Engineer: The target is a PucR C-terminal helix-turn-helix domain-containing protein from Nocardioides.

Target sequence: MRHVAVSDPRGSIAYSDLGVERILALDDNVGEVERLIDDWLGELLSYDDGHGTDLVPTLATYLDLGGRYDDTARELSVHRNTLRYRFGRIAEISDHDLADVDTRLNLHLALRAWRFRRAPRR

Starting nanobody, numbered sequentially: QVQLVESGGGLVQPGGSLRLSCAASGFTFSNSFMYWVRQAPGKGPEWLSHMSPRGSTKKYTDSVKGRFTISRDNAKNTLYLQMNSLKPDDTAVYYCVADGPGQDPPKYWGQGTQVTVSS

Co-folded model of the target and the binder:
């Protein structure tokens, strides 16, 4: 684990080597991690793959930025209308309630797992 | 090749019912948003209803809400529109439409099927 302990403002937890990624890498969790990703993101991932869209990366950025719409549009360098369109699709495909705290937590965990699985190995 | 082929149109009396079908091929139907659109003579297209890939979300325009029901059978690659309580104002060509690929996708259109509601 590369450390972490850089700083303790609660705002930095989204940047560093979180314990979540370390837990996801431990043991033979590969099958469980893939089930988590499929359960929470499978429909969105399938849609992105079949249509060449970026719904999953958009949702990941949104959650990483604390659910702030304007910050997400700025980070992704897209117009607000594009972002509104993407969130409309996310809602209609996944039927997830992003206002629900437990849903956001599970989605965020799944998105971090999805990114970790895709990261280049060292 | 993407193909969308509508059927089930015809002449029906006011108050009657029709069920439209749209047979789809050439793309992954179960992963696509699907739409019903109609165009009456002398008018622009009216987007009536759409349905998410697995059917969890269905939307309707106000003019047909409560009378029309969209459905899909992903095993048969077929989209349906059940039309009840038909009115003369429902007379139009009805089109099946699907999203193409990309972030701002083009639409694929069927050839249309004529529905005429008249005494």
């Amino acid at each position: 684990m590369r450390h972490v302990a850089v700083s303790d403002p609660r705002g930095s937890i989204a940047y560093s080597d979180l314990g979540v990624e370390r837990i996801l890498a431990l043991d033979d969790n590969v099958g469980e991690v893939e089930r988590l990703i499929d359960d929470w993101l499978g429909e969105l991932l399938s849609y992105d793959d079949g249509h060449g869209t970026d719904l999953v990366p958009t949702l990941a950025t949104y959650l990483d930025l604390g659910g702030r719409y304007d910050d997400t549009a700025r980070e992704l360098s897209v117009h607000r209308n594009t972002l509104r369109y993407r969130f409309g699709r996310i809602a209609e495909i996944s039927d997830h309630d992003l206002a629900d705290v437990d849903t956001r937590l599970n989605l965020h965990l799944a998105l971090r797992a999805w990114r970790f699985r895709r990261a280049p190995r060292r | 090749q993407v193909q969308l082929v509508e059927s089930g149109g015809g002449l029906v009396q006011p108050g009657g019912s029709l069920r439209l079908s749209c047979a789809a091929s050439g793309f992954t139907f179960s992963n696509s948003f699907m739409y019903w659109v109609r165009q009456a003579p002398g008018k622009g297209p009216e987007w009536l209803s759409h349905m998410s890939p697995r059917g969890s979300t269905k939307k309707y325009t106000d003019s047909v809400k409560g009378r029309f029901t969209i459905s899909r059978d992903n095993a048969k690659n077929t989209l349906y529109l059940q039309m009840n309580s038909l009115k003369p104002d429902d007379t139009a060509v009805y089109y099946c439409v699907a999203d193409g690929p990309g972030q701002d996708p083009p639409k694929y259109w069927g050839q249309g099927t004529q529905v005429t509601v008249s005494s």

Analyst: All structures and binding effects here are computed predictions, not laboratory measurements.

Engineer: Take a binder with arginine in place of Asn31 and serine in place of Pro53. Asn31, in CDR1, hydrogen-bonds to target Ser46 and His51, while Pro53, in CDR2, rests on target Tyr47. What happens?

Analyst: Predicted affinity decreases, so the starting design remains the baseline. Arg31 forms a salt bridge with target Asp49, and Ser53 hydrogen-bonds to target Glu43 and Ser46. But Ser53 loses Tyr47, and other binder residues lose contacts with target Arg89 and Glu92, perhaps outweighing the gains.

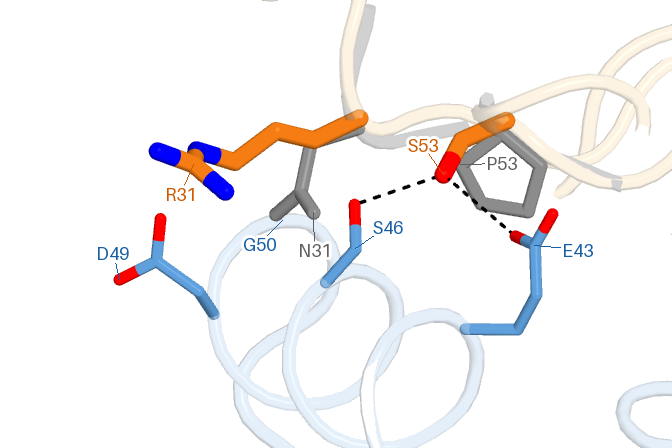
Arg31 and Ser53 near target Glu43, Ser46 and Asp49, with old side chains gray, new ones orange and target residues blue. Only one of the repeated predictions is pictured each time, with dashes for its possible hydrogen bonds; the text follows the consensus of the predictions, so the two can differ.

Engineer: What about histidine in place of Gly100, in CDR3? The glycine's backbone hydrogen-bonds to target His51.

Analyst: Predicted affinity decreases sharply, and no reliable binding arrangement emerges. The loop may need glycine's flexibility.

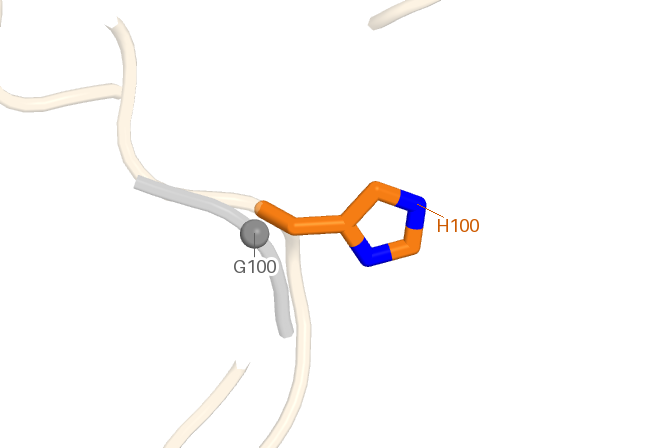
Histidine in place of Gly100, overlaid on the baseline pose, with no target residue near enough to draw.

Engineer: And lysine in place of Arg54? That CDR2 arginine packs against target Glu43 and forms a salt bridge with it.

Analyst: Predicted affinity is essentially unchanged, and the baseline stays. Lys54 keeps the packing without the salt bridge, suggesting that the bridge adds little.

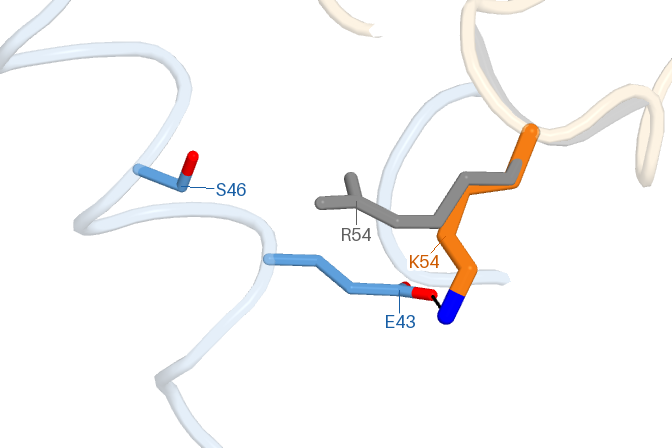
Lysine in place of Arg54, beside target Glu43 and Ser46.

Engineer: In CDR1, Ser32 only grazes target His51. How does arginine in place of Ser32 fare?

Analyst: There is a large decrease in predicted affinity, and the mutant cannot be placed with confidence. A long side chain may not fit here.

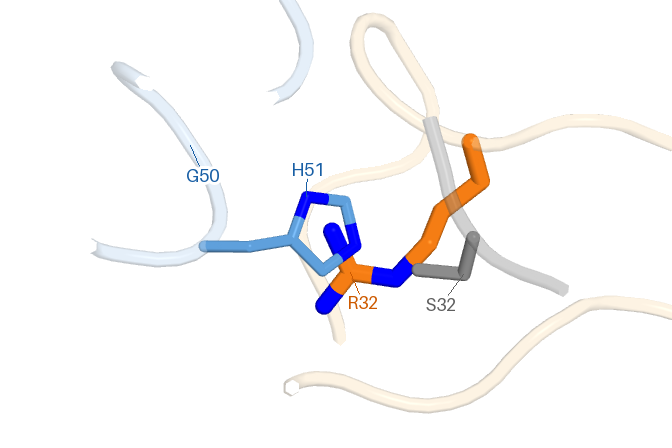
Arginine in place of Ser32, near target Gly50 and His51.

Engineer: Consider threonine in place of Phe33 with tyrosine in place of Gln103. Phe33, in CDR1, lies against target Tyr47, Arg89, Glu92 and Ile93. Gln103, in CDR3, touches target Thr53 and hydrogen-bonds to Asp54.

Analyst: Predicted affinity decreases greatly, and the binder shifts. Tyr103 gains target Leu55, Tyr85 and Arg86, but Thr33 scarcely reaches Tyr47 and Ile93. Lost packing at 33 is a plausible cause, though neither change is isolated.

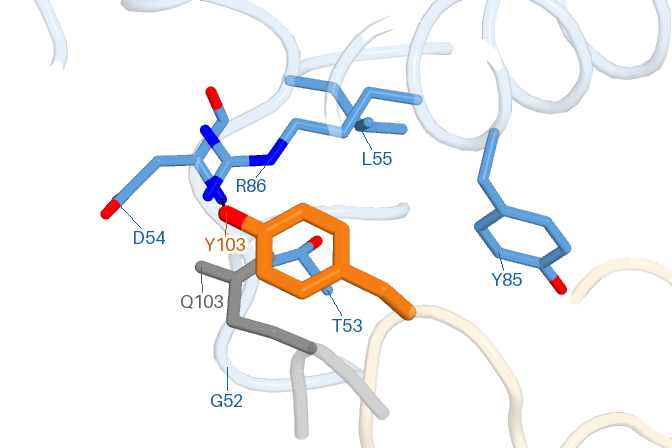
Tyrosine in place of Gln103, among target Thr53, Asp54, Leu55, Tyr85 and Arg86.

Engineer: Suppose we have arginine in place of Thr57 and tryptophan in place of Asp99. Thr57, in CDR2, touches target Glu92 and hydrogen-bonds to its backbone. Asp99, in CDR3, forms a salt bridge with target Arg89.

Analyst: This mutant shows a steep decrease in predicted affinity and no dependable pose. Tryptophan cannot balance Arg89's charge, but added bulk at either position could also be responsible.

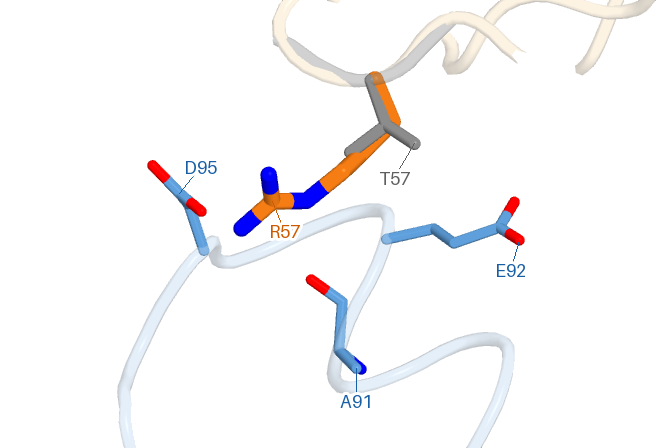
Arginine in place of Thr57, overlaid on the baseline pose near target Ala91, Glu92 and Asp95.

Engineer: How about glutamine in place of Phe33 and tyrosine in place of Gly100? Those are the ring against target Tyr47 and Ile93 and the glycine bonded to target His51.

Analyst: Predicted affinity decreases heavily, leaving the placement uncertain. That fits a need for nonpolar packing at 33, glycine at 100, or both.

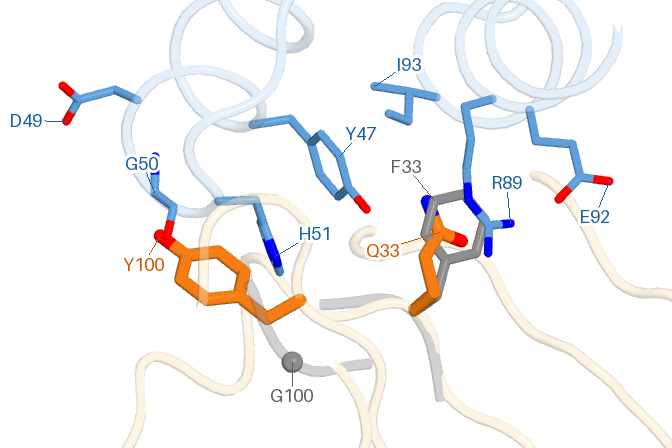
Gln33 and Tyr100, overlaid on the baseline pose near target Tyr47, His51, Arg89, Glu92 and Ile93.

Engineer: What does arginine in place of Ser56 do? This CDR2 serine hydrogen-bonds to the backbone of target Glu92.

Analyst: It increases predicted affinity, and this mutant becomes the baseline. Arg56 gives up that bond but packs against target Glu43, Ser94 and Asp95, forming a salt bridge with Glu43. Its reach and charge probably suit this acidic patch.

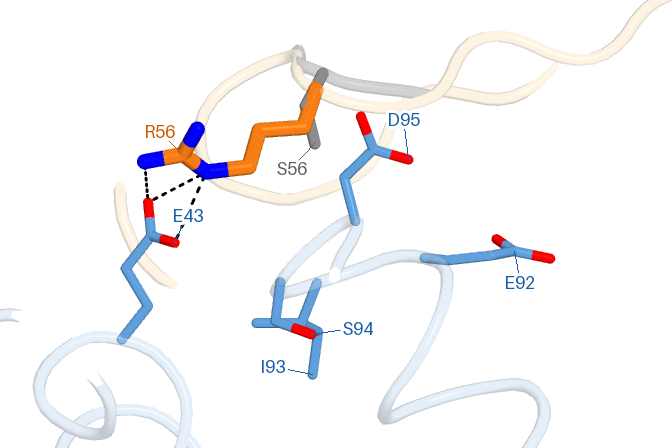
Arginine in place of Ser56, near target Glu43, Glu92, Ser94 and Asp95.

Engineer: On that baseline, what about lysine in place of Asn31, which hydrogen-bonds to target Ser46 and His51?

Analyst: The decrease in predicted affinity is large, with no trustworthy pose. Together with the Arg31 mutant, this suggests that long, positive side chains fit poorly here, despite target Asp49 nearby.

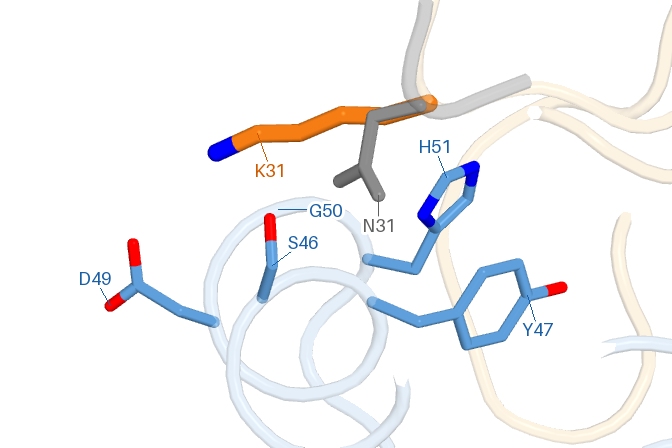
Lysine in place of Asn31, near target Ser46, Asp49, Gly50 and His51.

Engineer: Take tyrosine in place of Arg54 and valine in place of Gly102. Arg54 pairs with target Glu43, and Gly102, in CDR3, makes a backbone-to-backbone hydrogen bond with target His51.

Analyst: Predicted affinity decreases markedly, and the complex is poorly defined. Branched valine may distort the loop, or tyrosine may be too bulky; the pair cannot tell us which.

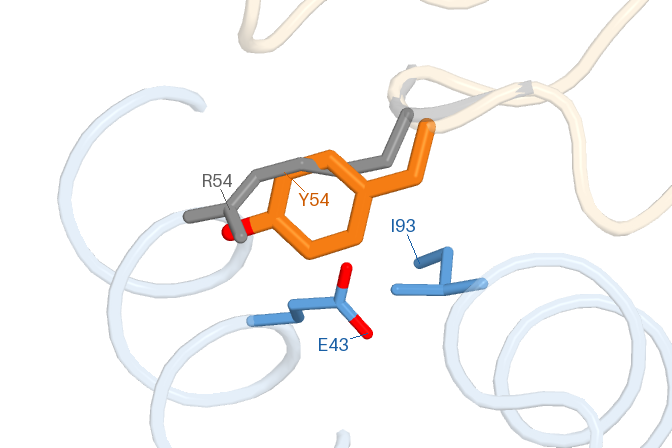
Tyrosine in place of Arg54, overlaid on the baseline pose near target Glu43 and Ile93.

Engineer: And methionine in place of Phe33 with valine in place of Thr57? Phe33 covers target Tyr47, Arg89, Glu92 and Ile93, and Thr57 hydrogen-bonds to Glu92's backbone.

Analyst: Predicted affinity increases, and both changes join the baseline. Met33 keeps Tyr47, Glu92 and Ile93, while Val57 settles against target Ser94 and Asp95. Binder Ser52 gains a hydrogen bond to target Glu43, and binder Asn31 trades bonds to target Ser46 and His51 for one to Asp49. Methionine plausibly offers nonpolar reach that threonine and glutamine lack, though the credit cannot be divided.

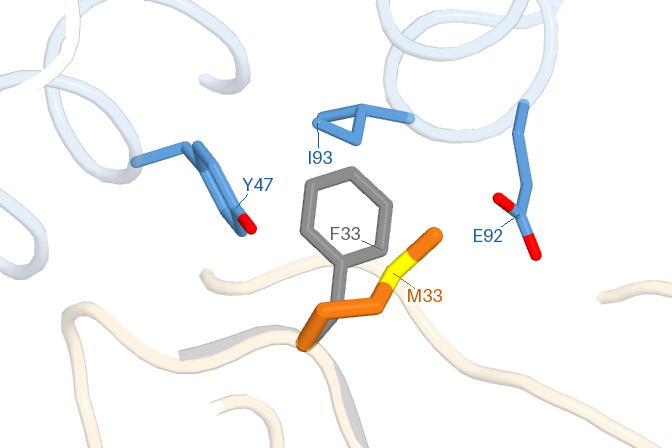
Methionine in place of Phe33, against target Tyr47, Glu92 and Ile93.

Engineer: What about leucine in place of Asn31 and aspartate in place of Gln103? Asn31 now touches target Ser46 and Gly50 and hydrogen-bonds to Asp49. Gln103 still contacts target Thr53 and Asp54.

Analyst: The pair brings an increase in predicted affinity and is carried forward. Leu31 packs on Ser46, Asp49 and Gly50. Asp103 lies against target Tyr85 and Arg86, forming a salt bridge with the latter. Uncharged packing, charge pairing or both may explain it.

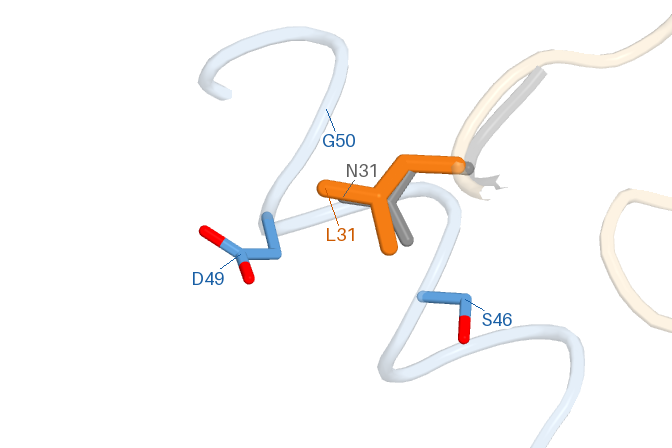
Leucine in place of Asn31, against target Ser46, Asp49 and Gly50.

Engineer: Consider histidine in place of Ser32 and tyrosine in place of Pro53. Ser32 brushes target His51, and Pro53 sits against target Ser46 and Tyr47.

Analyst: Predicted affinity decreases drastically, and no convincing pose is found. Either aromatic ring could crowd its site, as arginine may at 32.

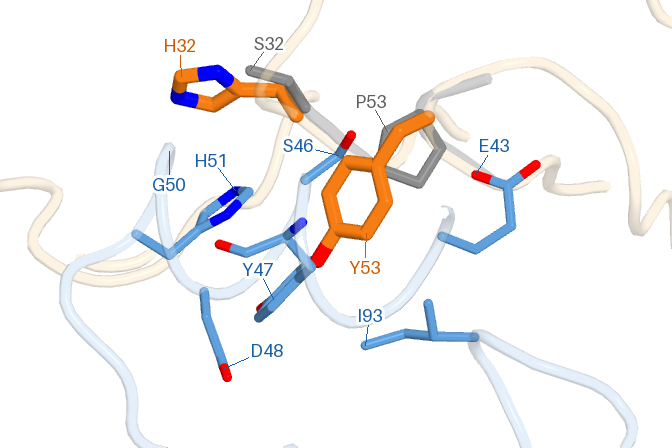
His32 and Tyr53, overlaid on the baseline pose near target Ser46, Tyr47 and His51.

Engineer: How does proline in place of Leu31 fare alongside lysine in place of Arg56? Leu31 covers target Ser46, Asp49 and Gly50, while Arg56 now packs on target Glu43 and bonds to it through its backbone.

Analyst: Predicted affinity decreases, so the baseline holds. Lys56 keeps Glu43 and adds a salt bridge with target Asp39, but Pro31 touches only Gly50, and binder Asp103 stops packing on target Arg86. The lost packing may matter more than the new bridge.

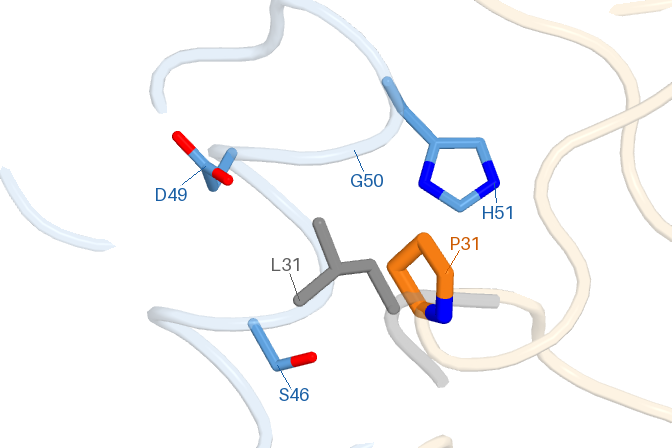
Proline in place of Leu31, near target Ser46, Asp49 and Gly50.

Engineer: And phenylalanine in place of Ser52? That CDR2 serine touches and hydrogen-bonds to target Glu43.

Analyst: A large decrease in predicted affinity follows. Phe52 touches target Glu43, Glu92 and Ile93 but loses the hydrogen bond, and binder Met33 and His50 lose Glu92. The ring probably displaces its neighbors.

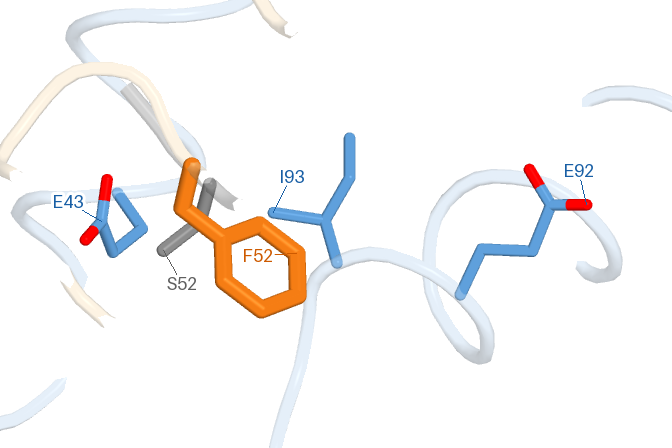
Phenylalanine in place of Ser52, among target Glu43, Glu92 and Ile93.

Engineer: Take leucine in place of Arg54 and phenylalanine in place of Pro101. Arg54 now forms a salt bridge with target Asp38 and contacts Gly42, Glu43 and Ser46. Pro101, in CDR3, hardly meets target His51.

Analyst: Predicted affinity holds about level, and neither change is kept. Leu54 packs on Gly42, Glu43 and Ser46, Phe101 lies on target Gly50 and His51, and binder Arg56 takes over the Asp38 bridge. That compensation may make the charge at 54 dispensable.

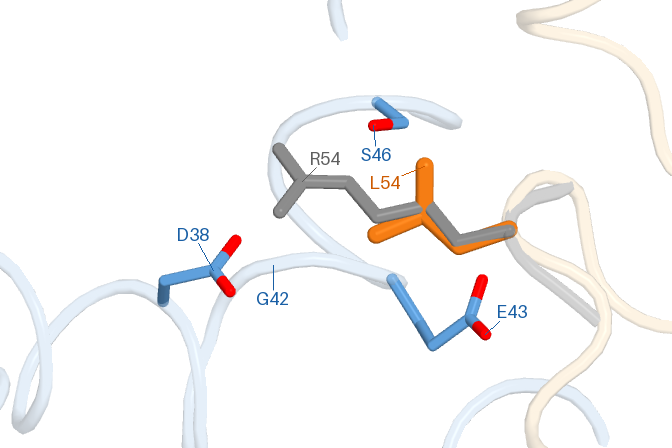
Leucine in place of Arg54, near target Asp38, Gly42, Glu43 and Ser46.

Engineer: What about serine in place of Pro53 by itself? The proline rests on target Ser46 and Tyr47.

Analyst: It decreases predicted affinity. Ser53 hydrogen-bonds to target Glu43, but that apparently cannot replace proline's packing or rigidity.

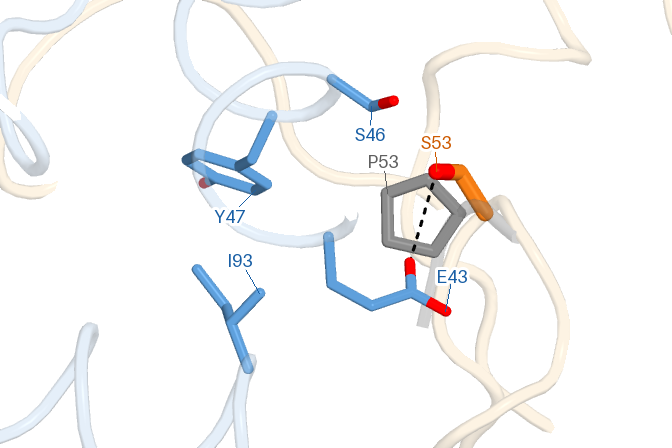
Serine in place of Pro53, near target Glu43, Ser46 and Tyr47.

Engineer: Which design comes out best?

Analyst: The baseline carrying Leu31, Met33, Arg56, Val57 and Asp103. Its predicted affinity is far above the start's, and its interface is modelled with confidence.

Final sequence: QVQLVESGGGLVQPGGSLRLSCAASGFTFSLSMMYWVRQAPGKGPEWLSHMSPRGRVKKYTDSVKGRFTISRDNAKNTLYLQMNSLKPDDTAVYYCVADGPGDDPPKYWGQGTQVTVSS

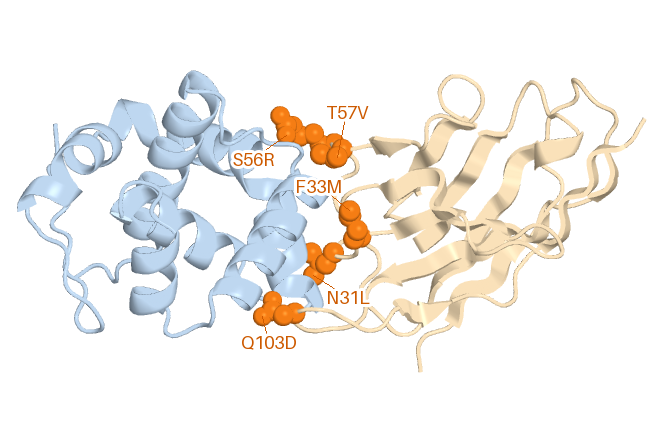
The final complex, with the target pale blue, the binder pale orange and the changed side chains as orange spheres.

Engineer: What does this target want from a binder?

Analyst: The predictions favor nonpolar packing along the target's helices: binder Met33 on Tyr47 and Ile93, Pro53 on Ser46 and Tyr47, Leu31 by Gly50, and Val57 by Ser94. They also favor complementary charges, with binder Arg56 beside target Glu43, Asp99 at Arg89, and Asp103 at Arg86. Of the retained changes, only Arg56 has support as a single change.

Small residues appear to suit binder positions 32, 52, 100 and 102, with Ser52 hydrogen-bonding to target Glu43 and Gly102 to His51. Position 54 is more forgiving. The predictions argue against bulk at those small positions, positive charge at 31, polar residues at 33, and trading Pro53's packing for hydrogen bonds.